The target is the 3-hydroxymyristoyl/3-hydroxydecanoyl-(acyl carrier protein) dehydratase from Desulfobacter.

Target sequence: MTPSVEMADRSGPGYEVSKISMTEASIITARTIFAPESPWFDGHFPDNPIVPGIAQMSMIFDLMQRTMGPGVKLEGFKRVRFKQLIRPNTPISVLIKPAKKTPNRFEYQLTADQKVVCTGFIDIRIGQTVRPPEQGNRM

Starting nanobody, numbered sequentially along the chain: QVQLVESGGGLVQAGGSLRLSCAASGITVRSFNMAWYRQDPGKQRALVARILFGRFTIYDDSVKGRFTISRDNAKNTVHLQMNSLKPEDTAVYYCNAYDVNTGEDYWGQGTQVTVSS

Backbone model:
Amino acid sequence: MTPSVEMADRSGPGYEVSKISMTEASIITARTIFAPESPWFDGHFPDNPIVPGIAQMSMIFDLMQRTMGPGVKLEGFKRVRFKQLIRPNTPISVLIKPAKKTPNRFEYQLTADQKVVCTGFIDIRIGQTVRPPEQGNRM
Amino acid sequence: QVQLVESGGGLVQAGGSLRLSCAASGITVRSFNMAWYRQDPGKQRALVARILFGRFTIYDDSVKGRFTISRDNAKNTVHLQMNSLKPEDTAVYYCNAYDVNTGEDYWGQGTQVTVSS
Repeated sequence: MTPSVEMADRSGPGYEVSKISMTEASIITARTIFAPESPWFDGHFPDNPIVPGIAQMSMIFDLMQRTMGPGVKLEGFKRVRFKQLIRPNTPISVLIKPAKKTPNRFEYQLTADQKVVCTGFIDIRIGQTVRPPEQGNRM
Repeated sequence: QVQLVESGGGLVQAGGSLRLSCAASGITVRSFNMAWYRQDPGKQRALVARILFGRFTIYDDSVKGRFTISRDNAKNTVHLQMNSLKPEDTAVYYCNAYDVNTGEDYWGQGTQVTVSS
């Protein structure tokens, strides 16, 4: 039996996330869904709501931050392929795993309706703690 | 109650080595993302190295190849092997535990590392 760590369900910005887990091999899985009321659909597109590519990428990075902890920063995305459109209320299975040959690179795959709908790589780095922003009104 | 106690700091000549240890109680280090941070005077703590649940490790570029983070689940400890030390590595080093399930952090009190030329 492969040990894993599971996280409590927590909504992301504009989507629901459940069943977040990470194995000792740093394989991350989750279930996500974008409800029709999500602000991600504002203007995207009239009478034809589709989960934007940027929303999918934002969700991937959010899952990385949750599973790895503070100090993890986005270096970038590579080789992103959007293979199928994702409609509201479609359950999405997320798989993220370390890339074999590139340090700090993770390969990810989204599956909906038993089809791969998106693939890509996310590169992360660790960053320094950001100083708190200056507080107060400026006129 | 979670406690993290660092040890192994001290004074060392440039080019030398130190091994920091973090003894944990109230948590099981196997189940946490463990890290070492450092703090220079007047600065915020900076992440140096992290070891995830399992064996995945991430290092700041400035220490990559010189420092190694590791975990001993049997002794419930985390270590930072620091080789080829430079005067710039002089700082207080802190052990950190991140609970993936809750998103909460725990911190030790720190251990001083001083590297002389």

All structures and binding outcomes here come from computation, and none has been measured.

The first variant changes the binder's Arg50 to Lys in CDR2, where the arginine hydrogen-bonds to the backbone of target Pro70. In our computational screen, this mutation is predicted to strengthen binding. The lysine bonds to the backbone of target Met68 instead, while binder Val100 loses contact with target Met7. The shorter side chain may be better placed to reach the backbone at the end of the target's helix. This variant becomes the template for further mutations.

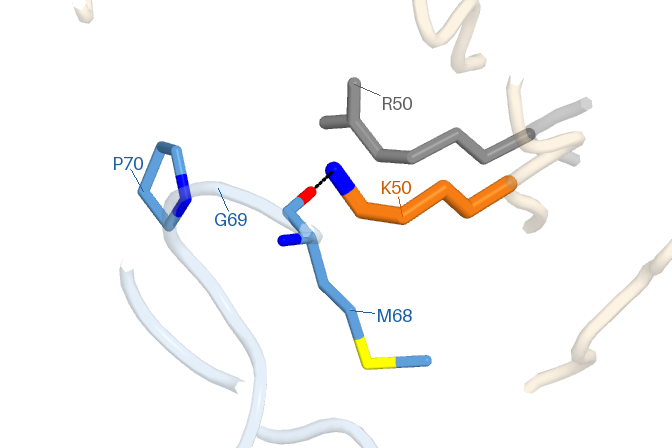
Arg50 to Lys beside target Met68, Gly69 and Pro70, with the old side chain gray, the new one orange and target residues blue. Dashes in these pictures mark polar contacts in a single prediction; the description keeps to bonds found in a majority of the models.

Next is Phe56 to Leu, at a CDR2 position that rests against target Ser26, Pro98 and Phe106. For this binder, the mutation is expected to hinder binding. Leucine keeps Ser26 and Phe106 but misses Pro98, and binder Ile58 loses target Asn104 and Ile124. A smaller, nonaromatic side chain probably covers this largely hydrophobic patch less well. Phe56 stays.

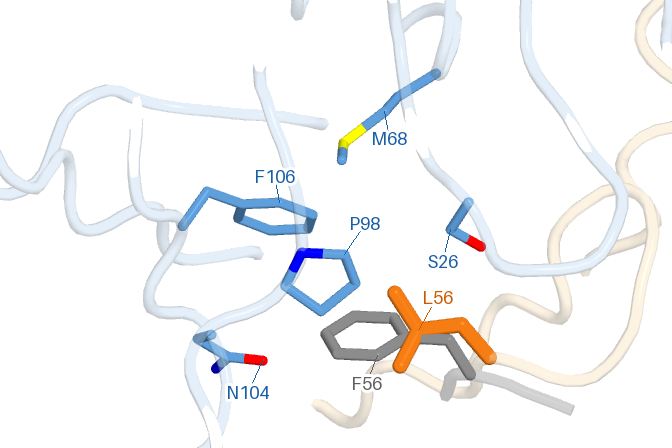
Phe56 to Leu, with target Ser26, Pro98 and Phe106.

Leu52 to Phe enlarges a CDR2 side chain that lies against target Met68. For this variant, predicted affinity falls relative to the template. The ring still touches Met68, but the binder shifts, and its Asn33 and Tyr98 both lose their contacts with that methionine. New contacts with target Ile124, Val130 and Pro133 apparently do not compensate. The ring may be too bulky for this spot, and Leu52 is retained.

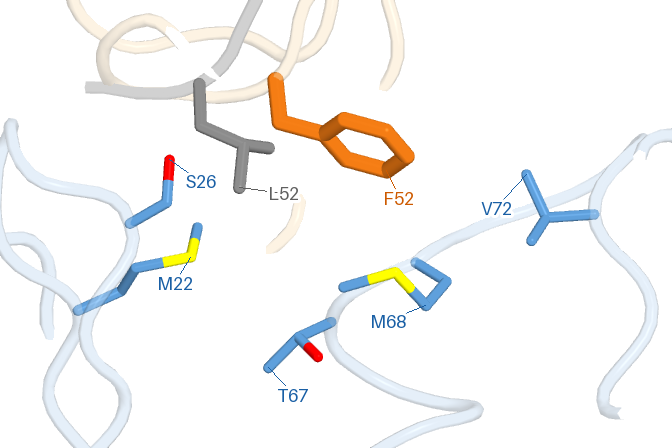
Leu52 to Phe, with target Met22, Ser26 and Met68.

Arg55 to Pro replaces a CDR2 residue that only grazes target Glu24 in the template. Computed for this mutation: tighter binding to the target. The proline sits against target Ala25, and the neighboring residues rearrange around target Ser26. Binder Phe53 gains backbone hydrogen bonds to that serine and Leu52 now touches it, while Phe56 stops packing against it. Proline restricts the backbone, so it may hold the loop in a shape suited to pairing with the target's strand. Pro55 joins Lys50 in the template.

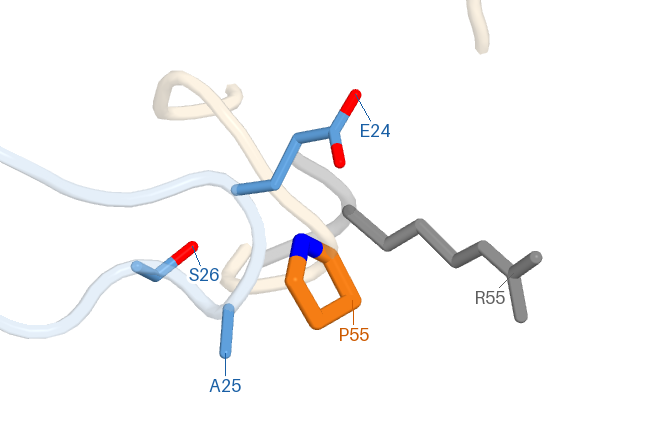
Arg55 to Pro, with target Glu24, Ala25 and Ser26.

Ile58 to Leu moves the branch point of a CDR2 side chain that contacts target Asn104, Ile124, Arg125 and Ile126. With this mutation introduced, modelled affinity falls sharply. Leucine loses Arg125 and binder Phe56 loses Ile124, although framework Arg45 picks up target Pro133. Since the two isomers are similarly hydrophobic, shape is the likely cause, with isoleucine fitting this strand more closely. Ile58 is kept.

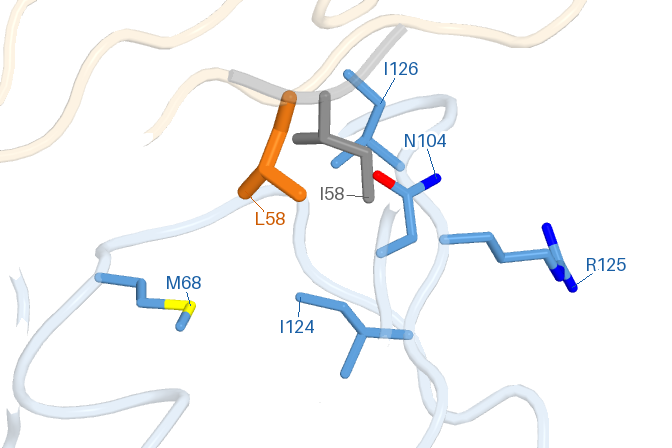
Ile58 to Leu, with target Asn104, Ile124, Arg125 and Ile126.

Gly54 to Arg adds a long, charged side chain to CDR2, where the glycine lightly brushes target Glu24 and Ser26. The expected effect on affinity is strongly detrimental. No reliable bound arrangement emerges, so there are no new contacts to interpret. The loop may lack room for a side chain here, or may need a backbone conformation that glycine adopts most easily. The template is unchanged.

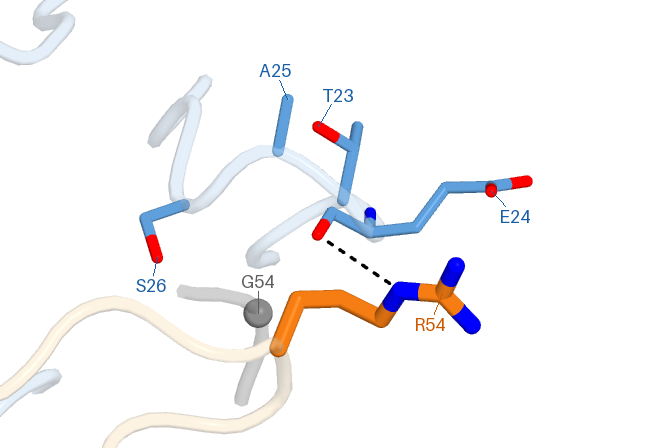
Gly54 to Arg, with target residues Thr23 through Ser26.

Phe53 to Lys changes a CDR2 residue that lies along target Met22, Thr23 and Glu24 and hydrogen-bonds through its backbone to target Ser26. The screen predicts stronger binding. Lysine preserves all these contacts and adds a hydrogen bond to the backbone of Met22, while binder Arg30 comes to rest against Glu24. Its hydrocarbon stem seems to supply the packing the ring provided, with a polar tip as a bonus. A positive charge near Glu24 may also help, though no salt bridge appears. The template now carries Lys50, Lys53 and Pro55.

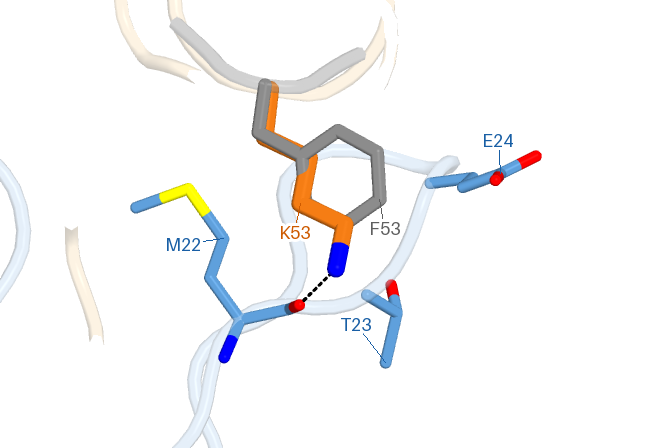
Phe53 to Lys, with target Met22, Thr23 and Glu24.

Tyr98 to Ser removes a ring from CDR3. The tyrosine hydrogen-bonds to the backbone of target Arg66 and covers target Met68, Gly69 and Pro70. For this binder, the mutation is predicted to hinder binding severely. Serine makes no lasting contact and the binder moves, costing its Asn33 the bond to Met68 and its Leu47 the contact with target Gly71. Serine is probably too short to reach the surface that the ring covers. Tyr98 remains.

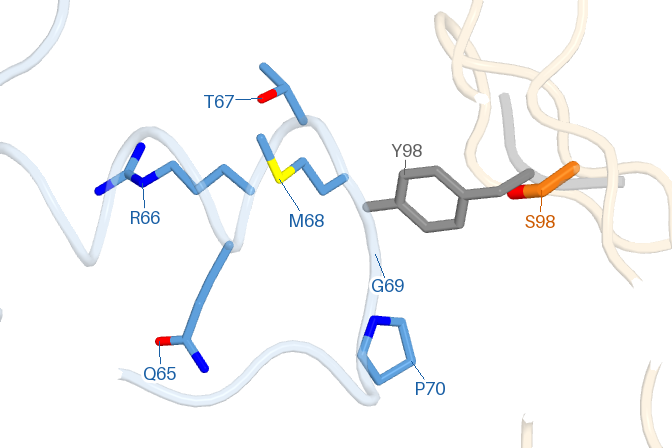
Tyr98 to Ser, with target residues Gln65 through Pro70.

Tyr59 to Arg alters a CDR2 residue in only marginal contact with target Ile126. Relative to the template, this variant's predicted affinity drops. Arginine merely skims Ile126 and target Asn104. Its neighbor Ile58 loses Asn104 and target Arg125, while binder Leu52 gains target Phe106. The mutation may act indirectly by unsettling Ile58, since position 59 itself touches so little. It is not carried forward.

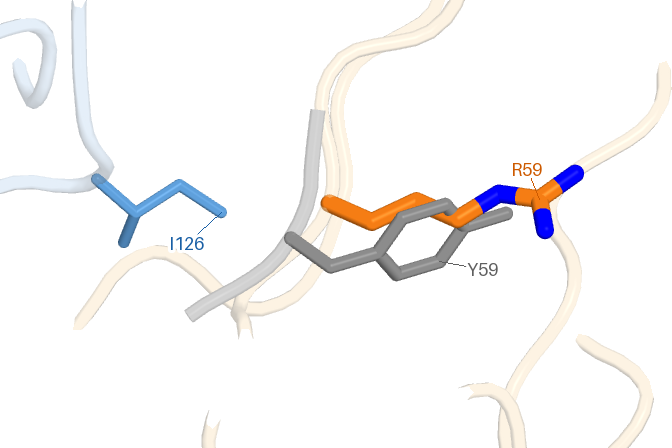
Tyr59 to Arg, with target Ile126.

Phe56 to Leu returns, now on the template containing Lys53 and Pro55. Here the phenylalanine contacts target Pro98, Asn104, Phe106 and Ile124, and its backbone hydrogen-bonds to target Ser26. Computed for this mutation: much weaker binding. Leucine keeps the hydrogen bond and touches Ser26, Pro98 and Phe106, but neither it nor binder Ile58 reaches Asn104 or Ile124. The binder shifts, and its Lys53 loses target Glu24. In both templates, the ring appears to support the packing of Ile58 as well as its own. Phe56 is again retained.

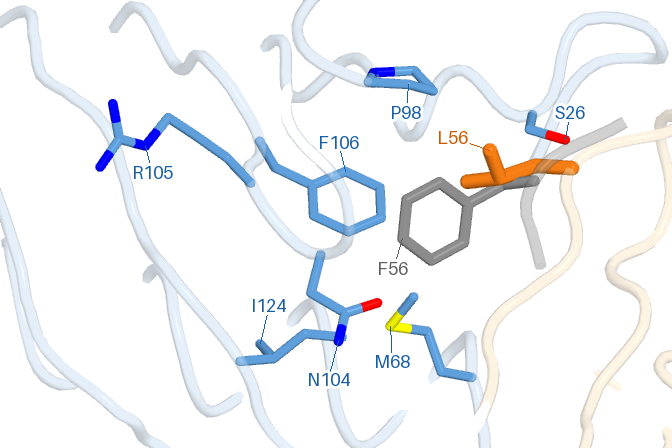
Phe56 to Leu, with target Pro98, Asn104, Phe106 and Ile124.

Asn33 to Tyr puts an aromatic side chain in CDR1, where the asparagine hydrogen-bonds to the backbones of target Thr67 and Met68. With tyrosine introduced, expected affinity falls steeply. The binder cannot be placed on the target with confidence. A plausible explanation is that the large ring cannot reproduce the short amide's bonds to the end of the helix. Asn33 stays.

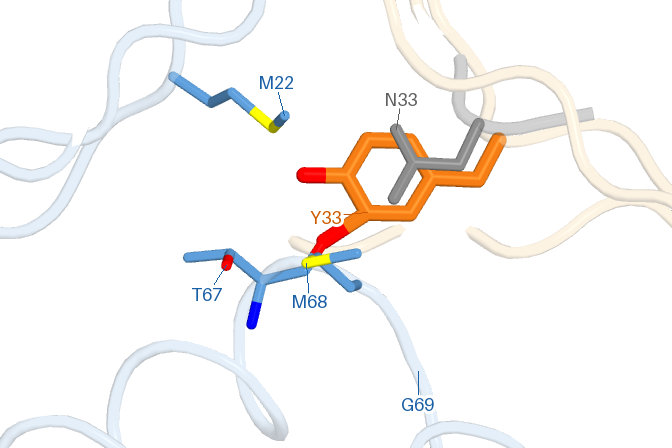
Asn33 to Tyr, with target Met22, Thr67, Met68 and Gly69.

Tyr98 to Trp offers a larger ring at the CDR3 position that bonds to the backbone of target Arg66 and covers Met68 through Pro70. Little or no effect on affinity is expected. In a shifted pose, tryptophan retains target Gly69 and Pro70 but gives up Arg66 and Met68, and binder Lys50 gains a hydrogen bond to the Pro70 backbone. Taken with the serine variant, this suggests that aromatic coverage of the loop matters more than the tyrosine's particular hydrogen bond. The template keeps Tyr98.

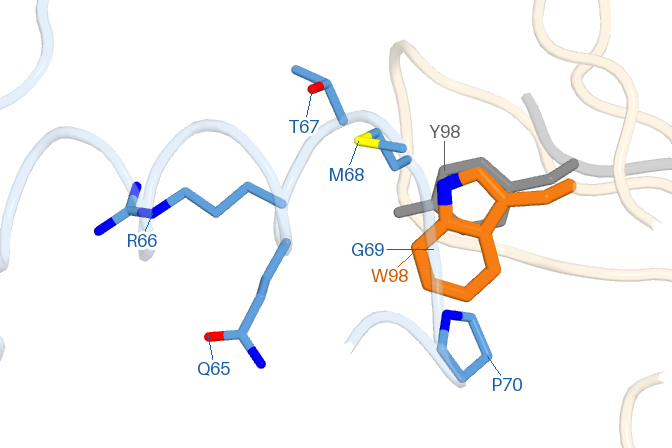
Tyr98 to Trp, with target residues Gln65 through Pro70.

Arg30 to Ser shortens a CDR1 side chain that leans on target Glu24, its salt-bridge partner in the starting design. In the screen, this mutation is predicted to leave binding essentially unchanged. Serine hardly reaches Glu24, and binder Lys53 also stops packing against it. These contacts seem to contribute little, perhaps because the glutamate is well solvated without them. With no clear gain, Arg30 stays.

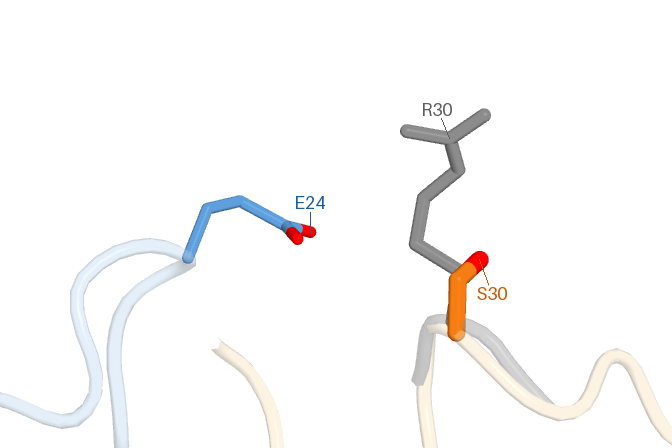
Arg30 to Ser, with target Glu24.

Gly54 to Ile places a branched, hydrophobic side chain in CDR2, where the glycine now lightly touches target Thr23 through Ser26. For this binder, the mutation is expected to hinder binding greatly. As with arginine, no dependable pose is found. Because isoleucine is uncharged, crowding or backbone strain explains the two results better than charge does. Gly54 is kept.

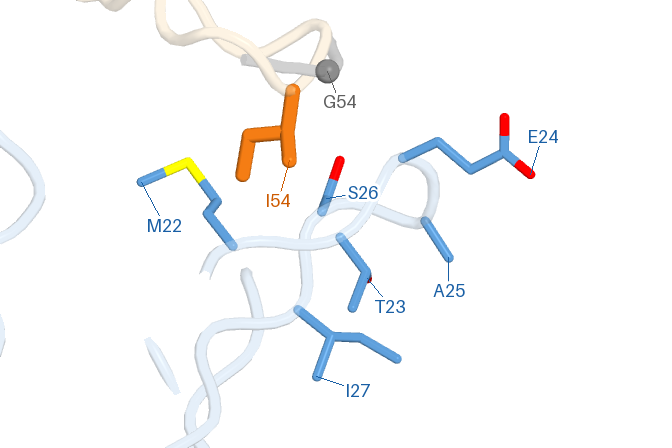
Gly54 to Ile, with target residues Met22 through Ile27.

Asn33 to Leu swaps the amide that bonds to the backbones of target Thr67 and Met68 for a nonpolar group of similar size. This variant's modelled affinity falls far below the template's. Leucine nestles against target Met22 and Met68 but cannot form either hydrogen bond. The binder shifts, with its Lys53 losing target Glu24 and its Ile58 losing target Arg125. The similarity in size points to the missing hydrogen bonds as the likely cause. The mutation is dropped.

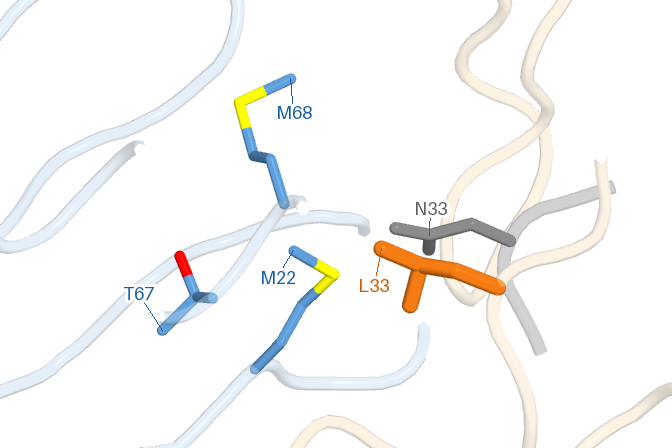
Asn33 to Leu, with target Met22, Thr67 and Met68.

Gly54 to Asp brings a short, acidic side chain to the CDR2 position that skims target Thr23 through Ser26. Computed for this mutation: far weaker binding. Again there is no trustworthy bound structure. Positive, hydrophobic and negative replacements all fare alike, which suggests that the loop needs glycine's small size or backbone freedom. The template keeps Gly54.

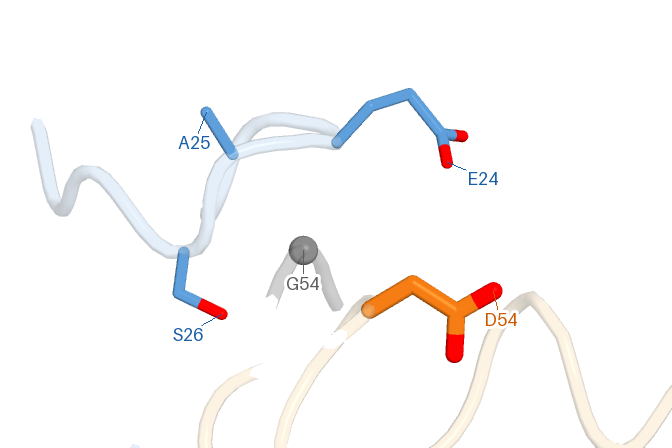
Gly54 to Asp, with target Glu24, Ala25 and Ser26.

Asn33 to Met sets a flexible, nonpolar side chain in place of the CDR1 amide that bonds to target Thr67 and Met68. With methionine introduced, predicted affinity falls markedly. Like leucine, it touches target Met22 and Met68, lacks the hydrogen bonds and displaces the binder. Binder Ile58 loses target Asn104 and Arg125, and binder Tyr98 loses Met68, though Leu52 gains target Phe106. Hydrophobic contact here apparently cannot replace bonds to the target's backbone, and Asn33 remains.

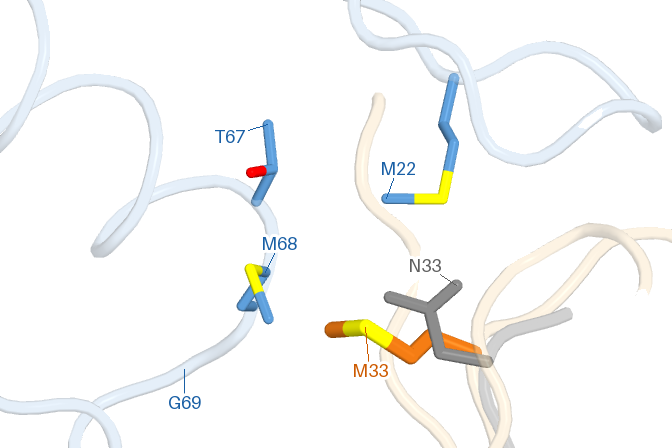
Asn33 to Met, with target Met22, Thr67, Met68 and Gly69.

The best design overall combines Arg50 to Lys, Phe53 to Lys and Arg55 to Pro, all in CDR2. It is predicted to bind far better than the starting nanobody, and its interface is modelled with confidence.

Final sequence: QVQLVESGGGLVQAGGSLRLSCAASGITVRSFNMAWYRQDPGKQRALVAKILKGPFTIYDDSVKGRFTISRDNAKNTVHLQMNSLKPEDTAVYYCNAYDVNTGEDYWGQGTQVTVSS

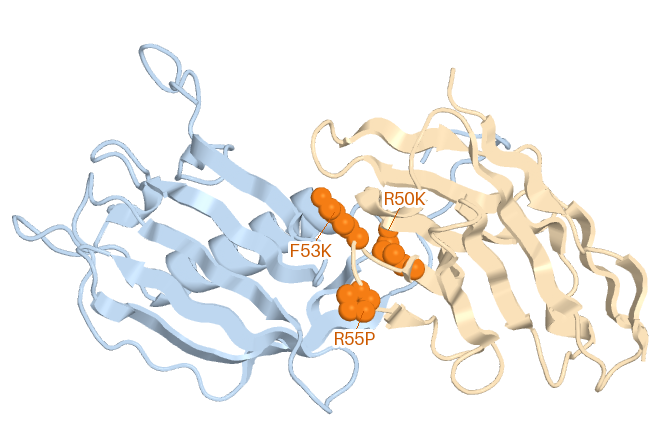
The final complex, with the target pale blue, the binder pale orange and the side chains that differ from the start as orange spheres.

The predictions favor a binder that combines hydrogen bonds to this target's backbone with closely fitted packing. At the helix end and loop from target Arg66 to Pro70, they favor Asn33 and Lys50 as hydrogen-bond donors, leucine over phenylalanine at binder position 52, and an aromatic ring at 98, either tyrosine or tryptophan. Along target Met22 to Ser26, they favor Lys53, which both packs and hydrogen-bonds, followed by Gly54 and Pro55, which probably shape the loop. On the patch formed by target Pro98, Asn104, Phe106 and Ile124 to Ile126, they favor the ring of Phe56 and the specific shape of Ile58.

The changes to avoid, according to these predictions, are adding a side chain at binder position 54, putting nonpolar or bulky residues at 33, removing the ring at 56 or 98, and placing leucine at 58 or arginine at 59. Binder Arg30's contact with target Glu24 appears dispensable.